# Fitting a nanobody to a bacterial MbtH-like protein

The target is a small bacterial protein containing an MbtH-like domain, and the binder is a 120-residue nanobody. Residues are numbered sequentially along each chain, not by an antibody scheme.

Target sequence: MAWDDPDQRLLVVINDEEQYSIWPAYKPIPAGWRAEGMEGNKADCLAHIERVWTDMRPLSLRKTLDAVQ

Starting nanobody: QVQLQESGGGLVQPGGSLRLSCAASGLIEFILLMSWYRQAPGKERELVATTSSTPKPSQYADSVKGRFTISRDNAKNTVSLQMNSLKPEDTAVYYCNLYVFGPGLGQHYWGQGTQVTVSS

Structure prediction before any mutation:
Amino acid sequence: MAWDDPDQRLLVVINDEEQYSIWPAYKPIPAGWRAEGMEGNKADCLAHIERVWTDMRPLSLRKTLDAVQ
Amino acid sequence: QVQLQESGGGLVQPGGSLRLSCAASGLIEFILLMSWYRQAPGKERELVATTSSTPKPSQYADSVKGRFTISRDNAKNTVSLQMNSLKPEDTAVYYCNLYVFGPGLGQHYWGQGTQVTVSS
């Protein structure tokens, strides 16, 4: 499985809820997700996500809480 | 498939403490986020606390800051919530949530919930 290969090239992807994931670079990105811009091996992609993902709440939940205020 | 088992809920007097625990099992590649949510009767589910796989600071709802502490044990795939100085408004069903990577896109998994009741 490409996921198990430490040298496998991966993309950081993001969805409309501002949630992050990783995806094999050779496969088409699934509907609902888009390339975030970072790619590399698993360790580098995870380190990037941990650096840039500062508000971990899903976007729809954030909007619900803001609407109550 | 990932299964979550919550424990530690119960009835406690105001000012008391409880510690919730959530253990994950199944096919788990990597858990990025571990979170606790709660839902009081007639209210929307709200985030209580969340923590990541890195040492960056955990995030808390304003209503629980200074009273609740989230912690995770990556070796055991377990997240805990230490709840101190409990108030009646903390009464709710508490749910753990995990955001798990691989194989494939990250997915959220929910526990069935554990009741916390703060009453004299």

The site on the target spans strand residues (including Gln19 to Trp23, and Trp33), a helical face (Lys42, Leu46, Ile49 and Glu50), Leu61 in another helix, and loop residues (including Met1, Trp3, Pro30 and Trp53 to Pro58).

All structures here are computer models, and every effect on binding is predicted from them rather than measured. Each variant is made from, and compared with, the best design so far, called the template. The first template is the starting nanobody, which has no reliably modelled position on the target.

## 1. Tyr99Gln and Leu105Phe

The binder is changed by Tyr99Gln and Leu105Phe. What follows for predicted binding is impairment. These CDR3 edits remove one aromatic ring and add another. Neither template nor variant docks convincingly, so contacts cannot explain the decline, and both edits are dropped.

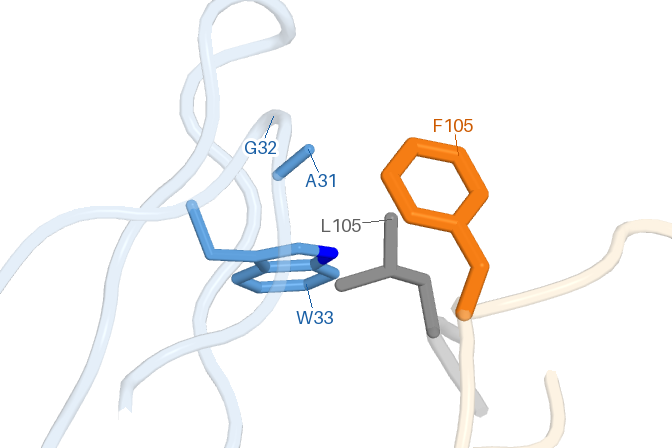
Leu105Phe near target Ala31, Gly32 and Trp33, with the old binder laid onto the new pose, the old side chain in gray, the new one in orange and target residues in blue. In every panel, a dashed line is a polar contact in that particular model; only those that persist from model to model count as bonds in the text.

## 2. Pro103Asp and Gly106Ala

For predicted binding to the target, Pro103Asp with Gly106Ala is beneficial. The nanobody now takes up a defined position, with CDR3 Asp103 grazing target Met1 and Trp3, and the backbone of Ala106 hydrogen-bonding to target Ser21.

Neither new side chain makes much contact, so the gain may come from loop shape: losing proline frees the backbone at one point, while losing glycine restricts it at another. Their separate contributions are unknown, and both enter the template.

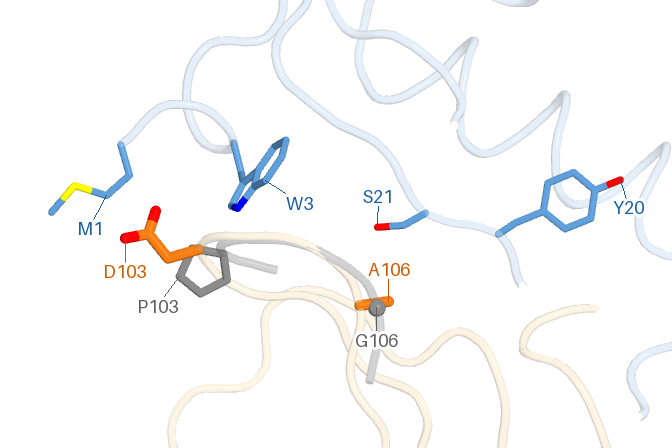
Pro103Asp and Gly106Ala with target Met1, Trp3, Tyr20 and Ser21.

## 3. Tyr99His

Computed for Tyr99His: much weaker binding to the target. In the template, CDR3 Tyr99 rests against target Gln19, Tyr20 and Trp53 and hydrogen-bonds to the backbone of Tyr20. With histidine, the binder no longer docks reliably. The smaller, more polar ring probably cannot both cover that surface and reach the backbone. Tyr99 stays.

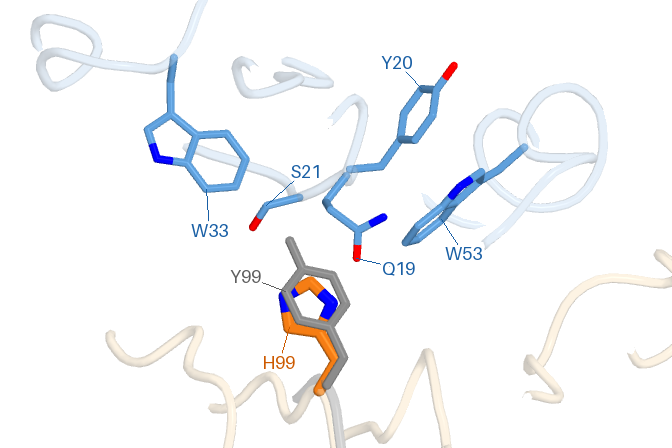
Tyr99His laid onto the template's pose, near target Gln19, Tyr20 and Trp53.

## 4. Tyr99Arg and Gly102His

The binder is changed by Tyr99Arg and Gly102His. What follows for predicted binding is severe impairment, and the pose becomes uncertain. Arginine puts a flexible, charged chain where the tyrosine ring met target Tyr20 and Trp53. Histidine adds bulk at CDR3 Gly102, whose backbone hydrogen-bonds to target Trp3 in the template. Either could be responsible, and neither is kept.

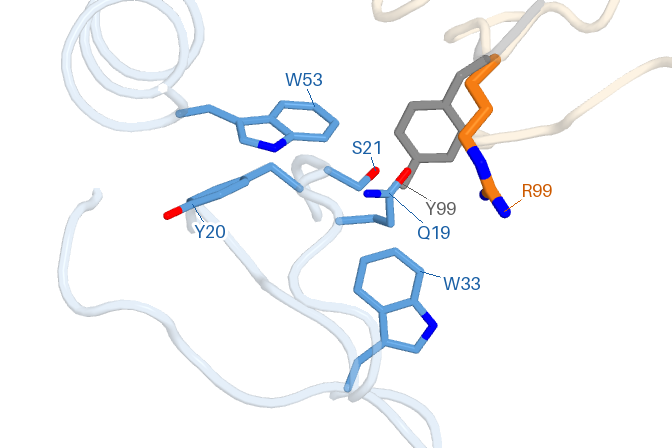
Tyr99Arg laid onto the template's pose, near target Gln19, Tyr20 and Trp53.

## 5. Gly104Ser

For predicted binding, Gly104Ser is harmful. CDR3 Gly104 only brushes target Trp3 and Ser21, yet the serine variant has no dependable pose. Glycine allows backbone angles that other residues disfavor, so it may be needed to turn the loop here. It remains in the template.

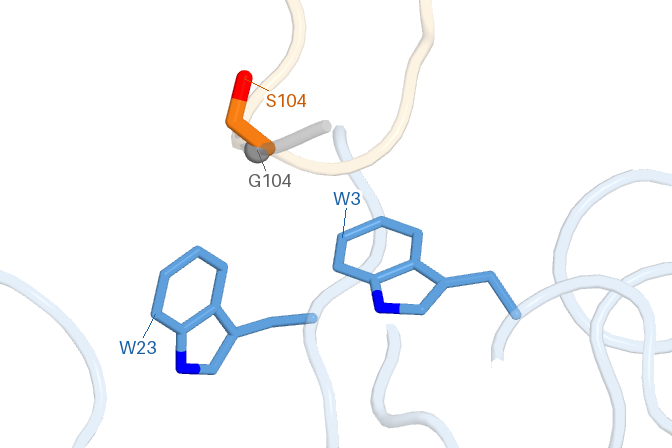
Gly104Ser with target Trp3 and Trp23.

## 6. Ser52Asn

Computed for Ser52Asn: essentially unaltered binding to the target. CDR2 Ser52 has only a glancing contact with target Met56, whereas the larger asparagine lies firmly against it. The backbone of binder Asp103 also gains a hydrogen bond to target Trp3.

Meanwhile, binder Lys56 loses contact with Met56 and moves its hydrogen bond from the target backbone at Trp53 to that at Arg51. Gains and losses appear to cancel, and the template is unchanged.

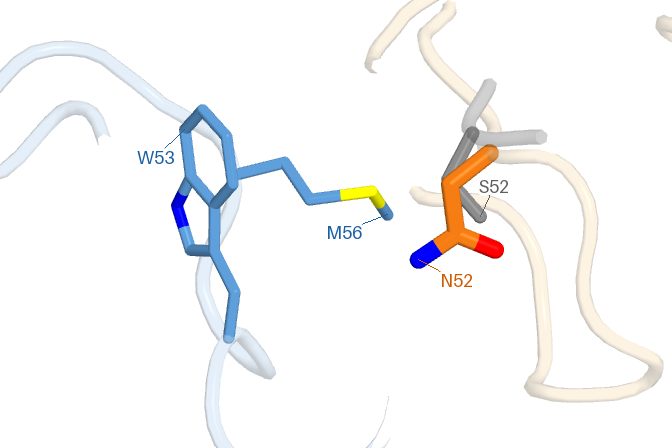
Ser52Asn with target Trp53 and Met56.

## 7. Leu32Arg and Gly102Val

The binder is changed by Leu32Arg and Gly102Val. What follows for predicted binding is severe impairment, with no settled pose. In the template, CDR1 Leu32 lightly touches target Tyr20, Leu46, Ile49 and Trp53, a largely hydrophobic patch that would be a poor home for a charge. Branched valine could also distort the backbone where Gly102 bonds to target Trp3. The effects cannot be separated, and both edits are discarded.

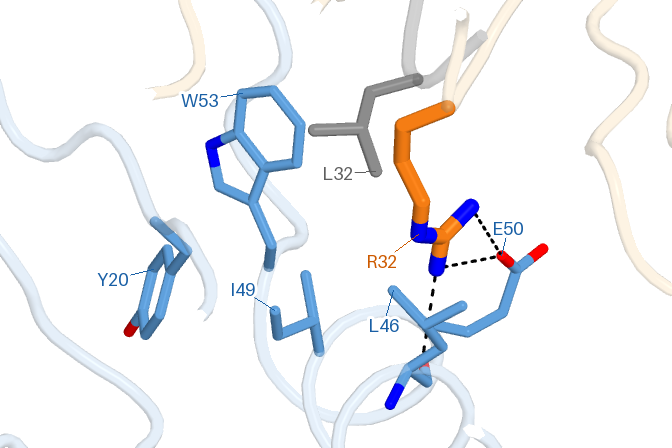
Leu32Arg with target Tyr20, Leu46, Ile49 and Trp53.

## 8. Gln59Leu

For predicted binding, Gln59Leu is harmful. CDR2 Gln59 lies along target Asp55 and Met56, hydrogen-bonding to Asp55 and to the backbone of Met56. Leucine is similar in size, but its side chain cannot form hydrogen bonds, and the variant's placement is unreliable. This part of the target appears to need a polar partner, and Gln59 stays.

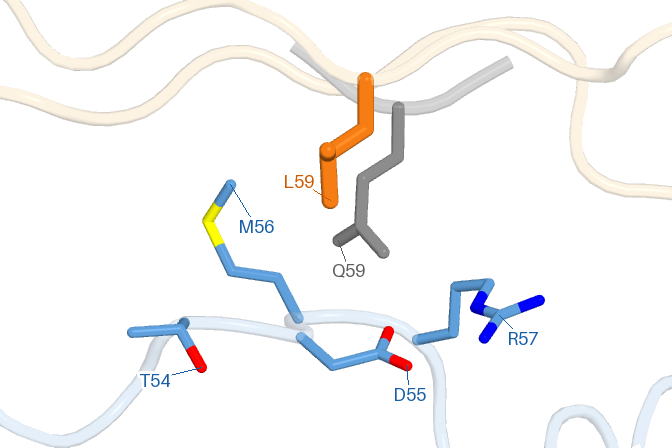
Gln59Leu with target Asp55, Met56 and Arg57.

## 9. Leu32Gln and Ser52Leu

Computed for Leu32Gln with Ser52Leu: much weaker binding to the target, and no well-defined pose. Glutamine brings a polar amide to the hydrophobic patch around target Ile49, while leucine adds nonpolar bulk beside target Met56. Asparagine was tolerated at binder position 52, but leucine need not be, so either edit may be at fault. Neither is retained.

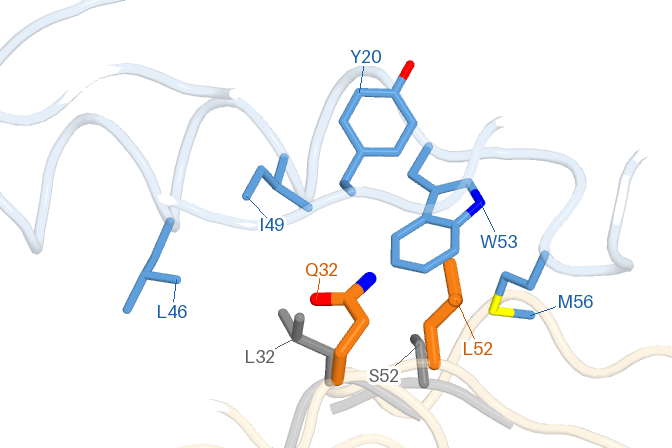
Leu32Gln and Ser52Leu laid onto the template's pose, near target Tyr20, Leu46, Ile49, Trp53 and Met56.

## 10. Pro57Glu and Leu105Ile

The binder is changed by Pro57Glu and Leu105Ile. What follows for predicted binding is severe impairment, and docking becomes uncertain. CDR3 Leu105 nestles against target Trp23, Pro30 and Trp33. Isoleucine is also hydrophobic, but it branches closer to the backbone and may fit these rings poorly. In CDR2, glutamate adds a charge where Pro57 merely skimmed target Met56. With the cause unresolved, both edits are dropped.

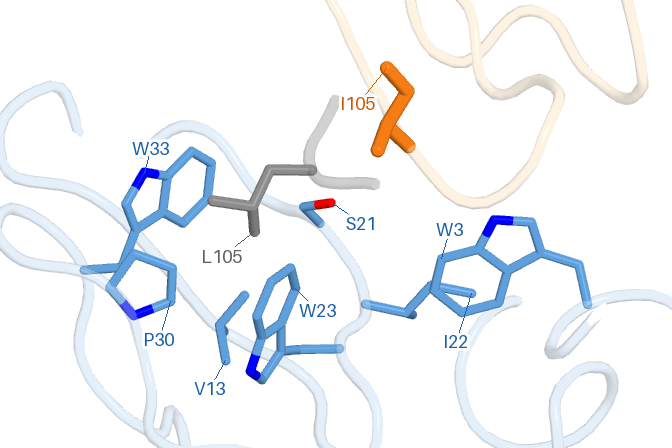
Leu105Ile laid onto the template's pose, near target Trp23, Pro30 and Trp33.

## 11. Leu32Tyr and Ala106Trp

For predicted binding, Leu32Tyr with Ala106Trp is very harmful. Both edits put large rings where smaller residues already meet the target: Leu32 at the patch around Ile49, and Ala106 through its backbone bond to Ser21. The variant finds no convincing pose, plausibly because of crowding at one or both places. The template stands.

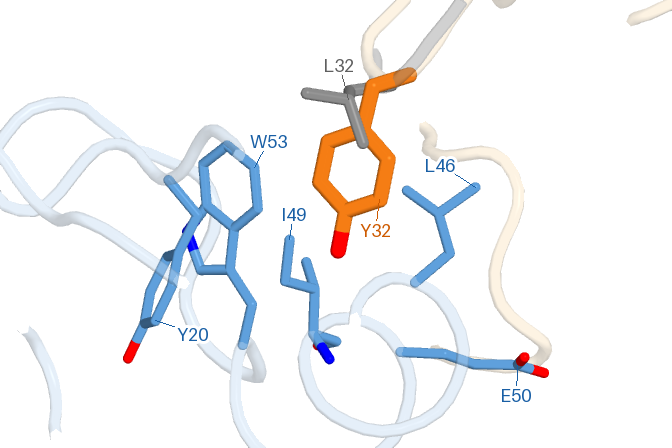
Leu32Tyr laid onto the template's pose, near target Tyr20, Leu46, Ile49 and Trp53.

## 12. Thr51Ala and Lys56Arg

Computed for Thr51Ala with Lys56Arg: weaker binding to the target. In the template's CDR2, Thr51 has marginal contact with target Met56, while Lys56 leans on that methionine and hydrogen-bonds to the backbone of target Trp53.

The variant cannot be placed with confidence. Arginine keeps the charge but alters hydrogen-bond geometry, and alanine may support the loop less well than threonine. Neither edit is carried forward.

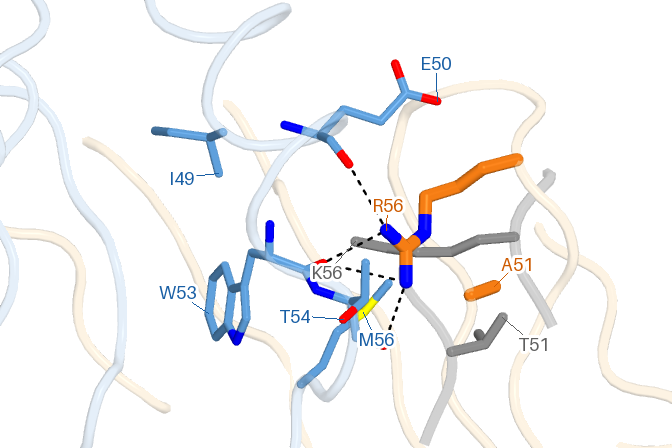
Thr51Ala and Lys56Arg with target Glu50, Trp53 and Met56.

## 13. Thr54Val and Phe101Thr

The binder is changed by Thr54Val and Phe101Thr. What follows for predicted binding is severe impairment, without a reliable pose. CDR2 Thr54 sits against target Glu50, and valine would leave that acid facing a side chain with no hydroxyl. CDR3 Phe101 contacts target Trp3, Ile22, Lys42 and Leu46, a mostly nonpolar surface that small, polar threonine is unlikely to cover. Either loss could matter, and both edits are rejected.

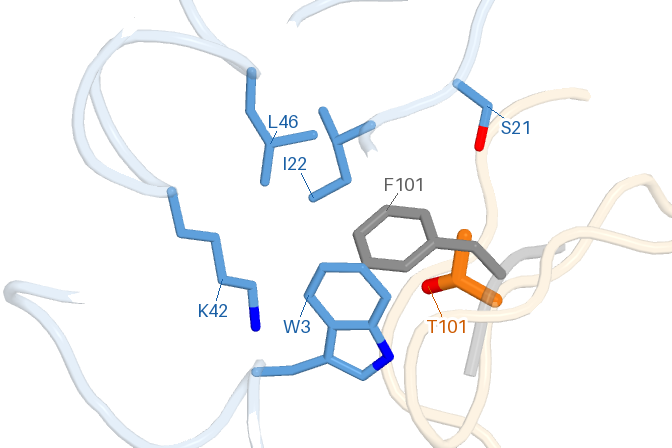
Phe101Thr laid onto the template's pose, near target Trp3, Ile22, Lys42 and Leu46.

## 14. Phe30Tyr and Phe101Leu

For predicted binding, Phe30Tyr with Phe101Leu is highly beneficial. In CDR1, Tyr30 keeps phenylalanine's contact with target Leu46 and adds a hydrogen bond to target Glu50. In CDR3, Leu101 retains only Ile22 among the target residues that Phe101 touched. A close approach between like charges, binder Glu29 and target Asp4, also disappears.

The new hydrogen bond, the relieved repulsion and a more compact hydrophobic side chain could all contribute, so neither edit can take the credit alone. Both join the template.

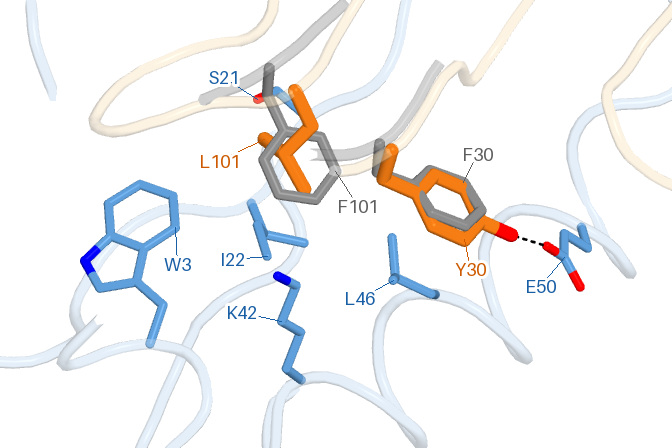
Phe30Tyr and Phe101Leu with target Trp3, Ile22, Lys42, Leu46 and Glu50.

## 15. Tyr30Gly and Leu32Asn

Computed for Tyr30Gly with Leu32Asn: much weaker binding to the target. Neither new CDR1 residue keeps a consistent contact, so the links from these positions to target Leu46, Glu50 and the Ile49 patch are gone. In CDR3, Tyr99 also loses target Gln19, and Leu101 loses target Ile22.

Binder Ser52 and Gln59 gain contacts with the target loop from Thr54 to Arg57, but these evidently do not compensate. CDR1's grip on the helix may help seat CDR3 too. The template is kept.

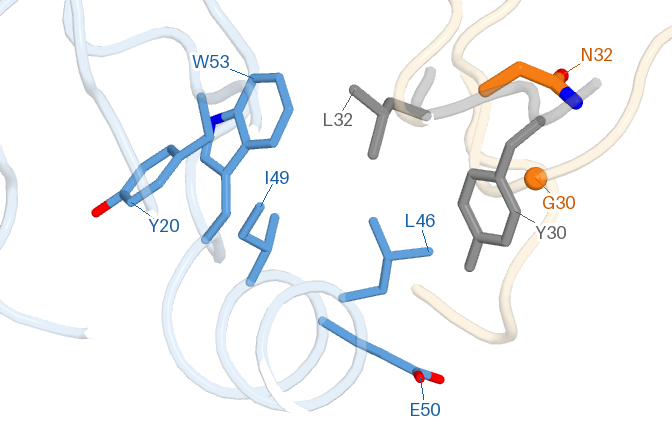
Tyr30Gly and Leu32Asn with target Tyr20, Leu46, Ile49, Glu50 and Trp53.

## 16. Tyr99His

The binder is changed by Tyr99His, this time in the template carrying Tyr30 and Leu101. What follows for predicted binding is again severe impairment. Tyrosine contacts target Gln19 and Trp53 and bonds to the backbone of Tyr20, while histidine leaves the pose undefined. The same result in two backgrounds suggests that tyrosine's size and hydroxyl reach matter here, and it stays.

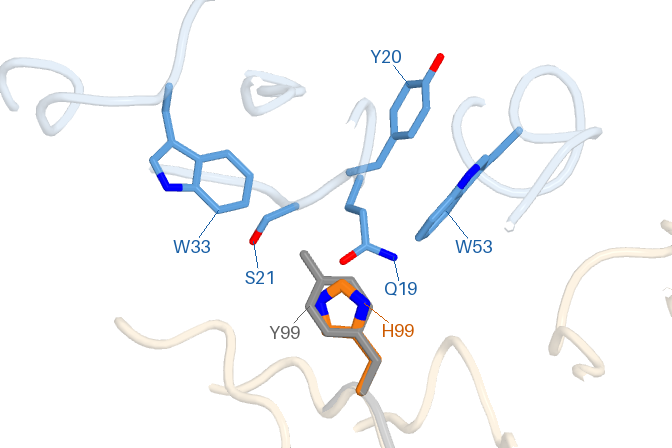
Tyr99His laid onto the current template's pose, near target Gln19, Tyr20 and Trp53.

## 17. Pro57Asn

For predicted binding, Pro57Asn is beneficial. CDR2 Pro57 only grazed target Met56, and asparagine's contacts with target Glu50, Trp53 and Met56 are also light. More changes around it: binder Ser52 gains a hydrogen bond to Glu50, and binder Glu29 and Leu101 settle against target Trp3. Binder Lys56 gives up its bonds to the target backbone at Glu50 and Trp53.

The benefit therefore seems indirect, perhaps because a neutral residue in place of rigid proline lets CDR2 reseat. Asn57 enters the template.

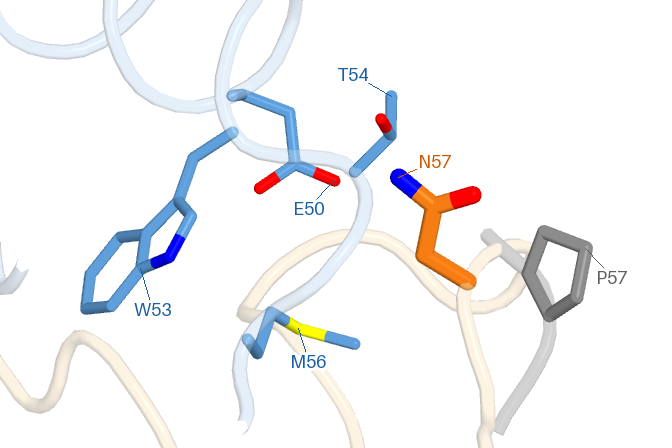
Pro57Asn with target Glu50, Trp53, Thr54 and Met56.

## 18. Leu33Ala and Tyr99Ser

Computed for Leu33Ala with Tyr99Ser: much weaker binding to the target, with no trustworthy pose. CDR1 Leu33 presses on target Trp53 and Met56, and Tyr99 also contacts Trp53. Shrinking both probably leaves that tryptophan poorly covered, and serine is likely too short to reach the backbone of target Tyr20. Neither edit is adopted.

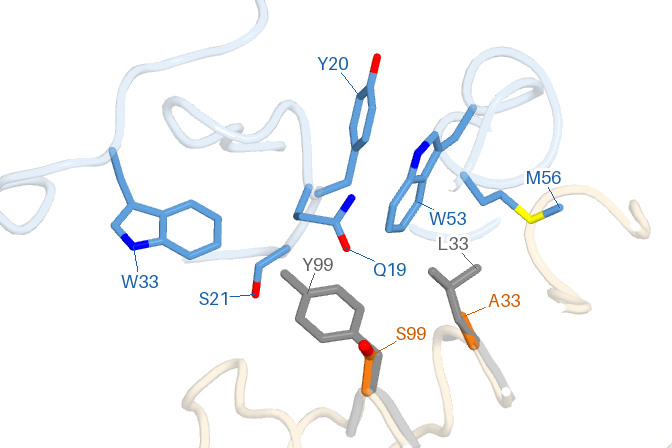
Leu33Ala and Tyr99Ser laid onto the template's pose, near target Gln19, Tyr20, Trp53 and Met56.

## 19. Thr54Ser

The binder is changed by Thr54Ser. What follows for predicted binding is no net effect. CDR2 Thr54 lies against target Glu50 and hydrogen-bonds to it through both backbone and side chain. Serine keeps only the backbone bond, but binder Asn57 gains a hydrogen bond to Glu50, which may offset the loss. The template keeps Thr54.

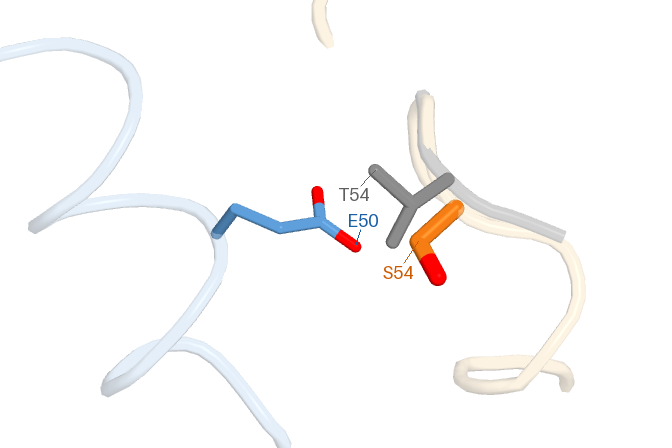
Thr54Ser with target Glu50.

## The resulting design

The best design overall is variant 17, carrying Phe30Tyr, Pro57Asn, Phe101Leu, Pro103Asp and Gly106Ala. It has a confidently modelled interface and is predicted to bind far better than the starting nanobody.

Final sequence: QVQLQESGGGLVQPGGSLRLSCAASGLIEYILLMSWYRQAPGKERELVATTSSTPKNSQYADSVKGRFTISRDNAKNTVSLQMNSLKPEDTAVYYCNLYVLGDGLAQHYWGQGTQVTVSS

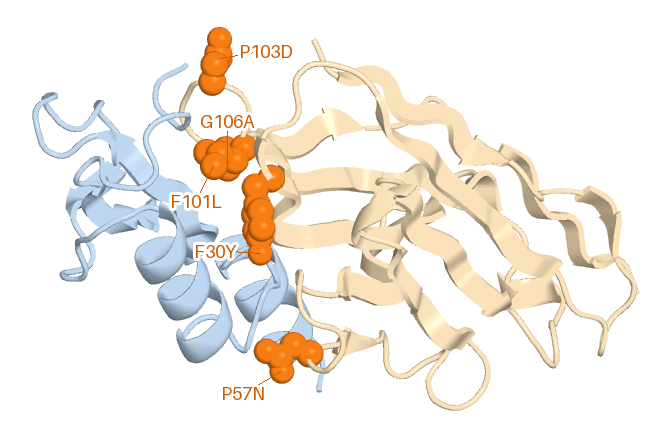
The final complex, with the target in pale blue, the binder in pale orange and side chains that differ from the start as orange spheres.

## What this target wants from a binder

In CDR3, the predictions favor tyrosine at position 99, covering target Gln19, Tyr20 and Trp53 and bonding to the backbone of Tyr20. They favor hydrophobic side chains at 101 and 105, with Leu101 against target Trp3 and Ile22 and Leu105 against target Trp23, Pro30 and Trp33. Small residues suit the rest of the turn around Asp103: Gly104, along with Gly102 and Ala106, whose backbones bond to target Trp3 and Ser21. Binder His108 adds a hydrogen bond to target Gln19.

In CDR1, the models favor nonpolar contact, with Tyr30 on target Leu46, Leu32 on Ile49, and Leu33 on Trp53 and Met56. Tyr30's hydrogen bond to target Glu50 is absent from the final model, so its importance is uncertain. Binder Glu29 forms a salt bridge with target Lys42.

In CDR2, the predictions favor small polar residues, with Ser52, Ser53 and Thr54 hydrogen-bonding to target Glu50. They also favor asparagine over proline at 57, and glutamine at 59 to bond with target Asp55 and the backbone of Met56. Binder Thr50 rests on target Met56, and framework Leu47 on target Arg57 and Leu61.

The clearest changes to avoid, each predicted to be harmful on its own, are Tyr99His, Gly104Ser and Gln59Leu. The predictions also disfavor polar or bulky replacements for Leu32, added bulk at 102 or 106, and small polar residues at 101, though these were tested only alongside other edits.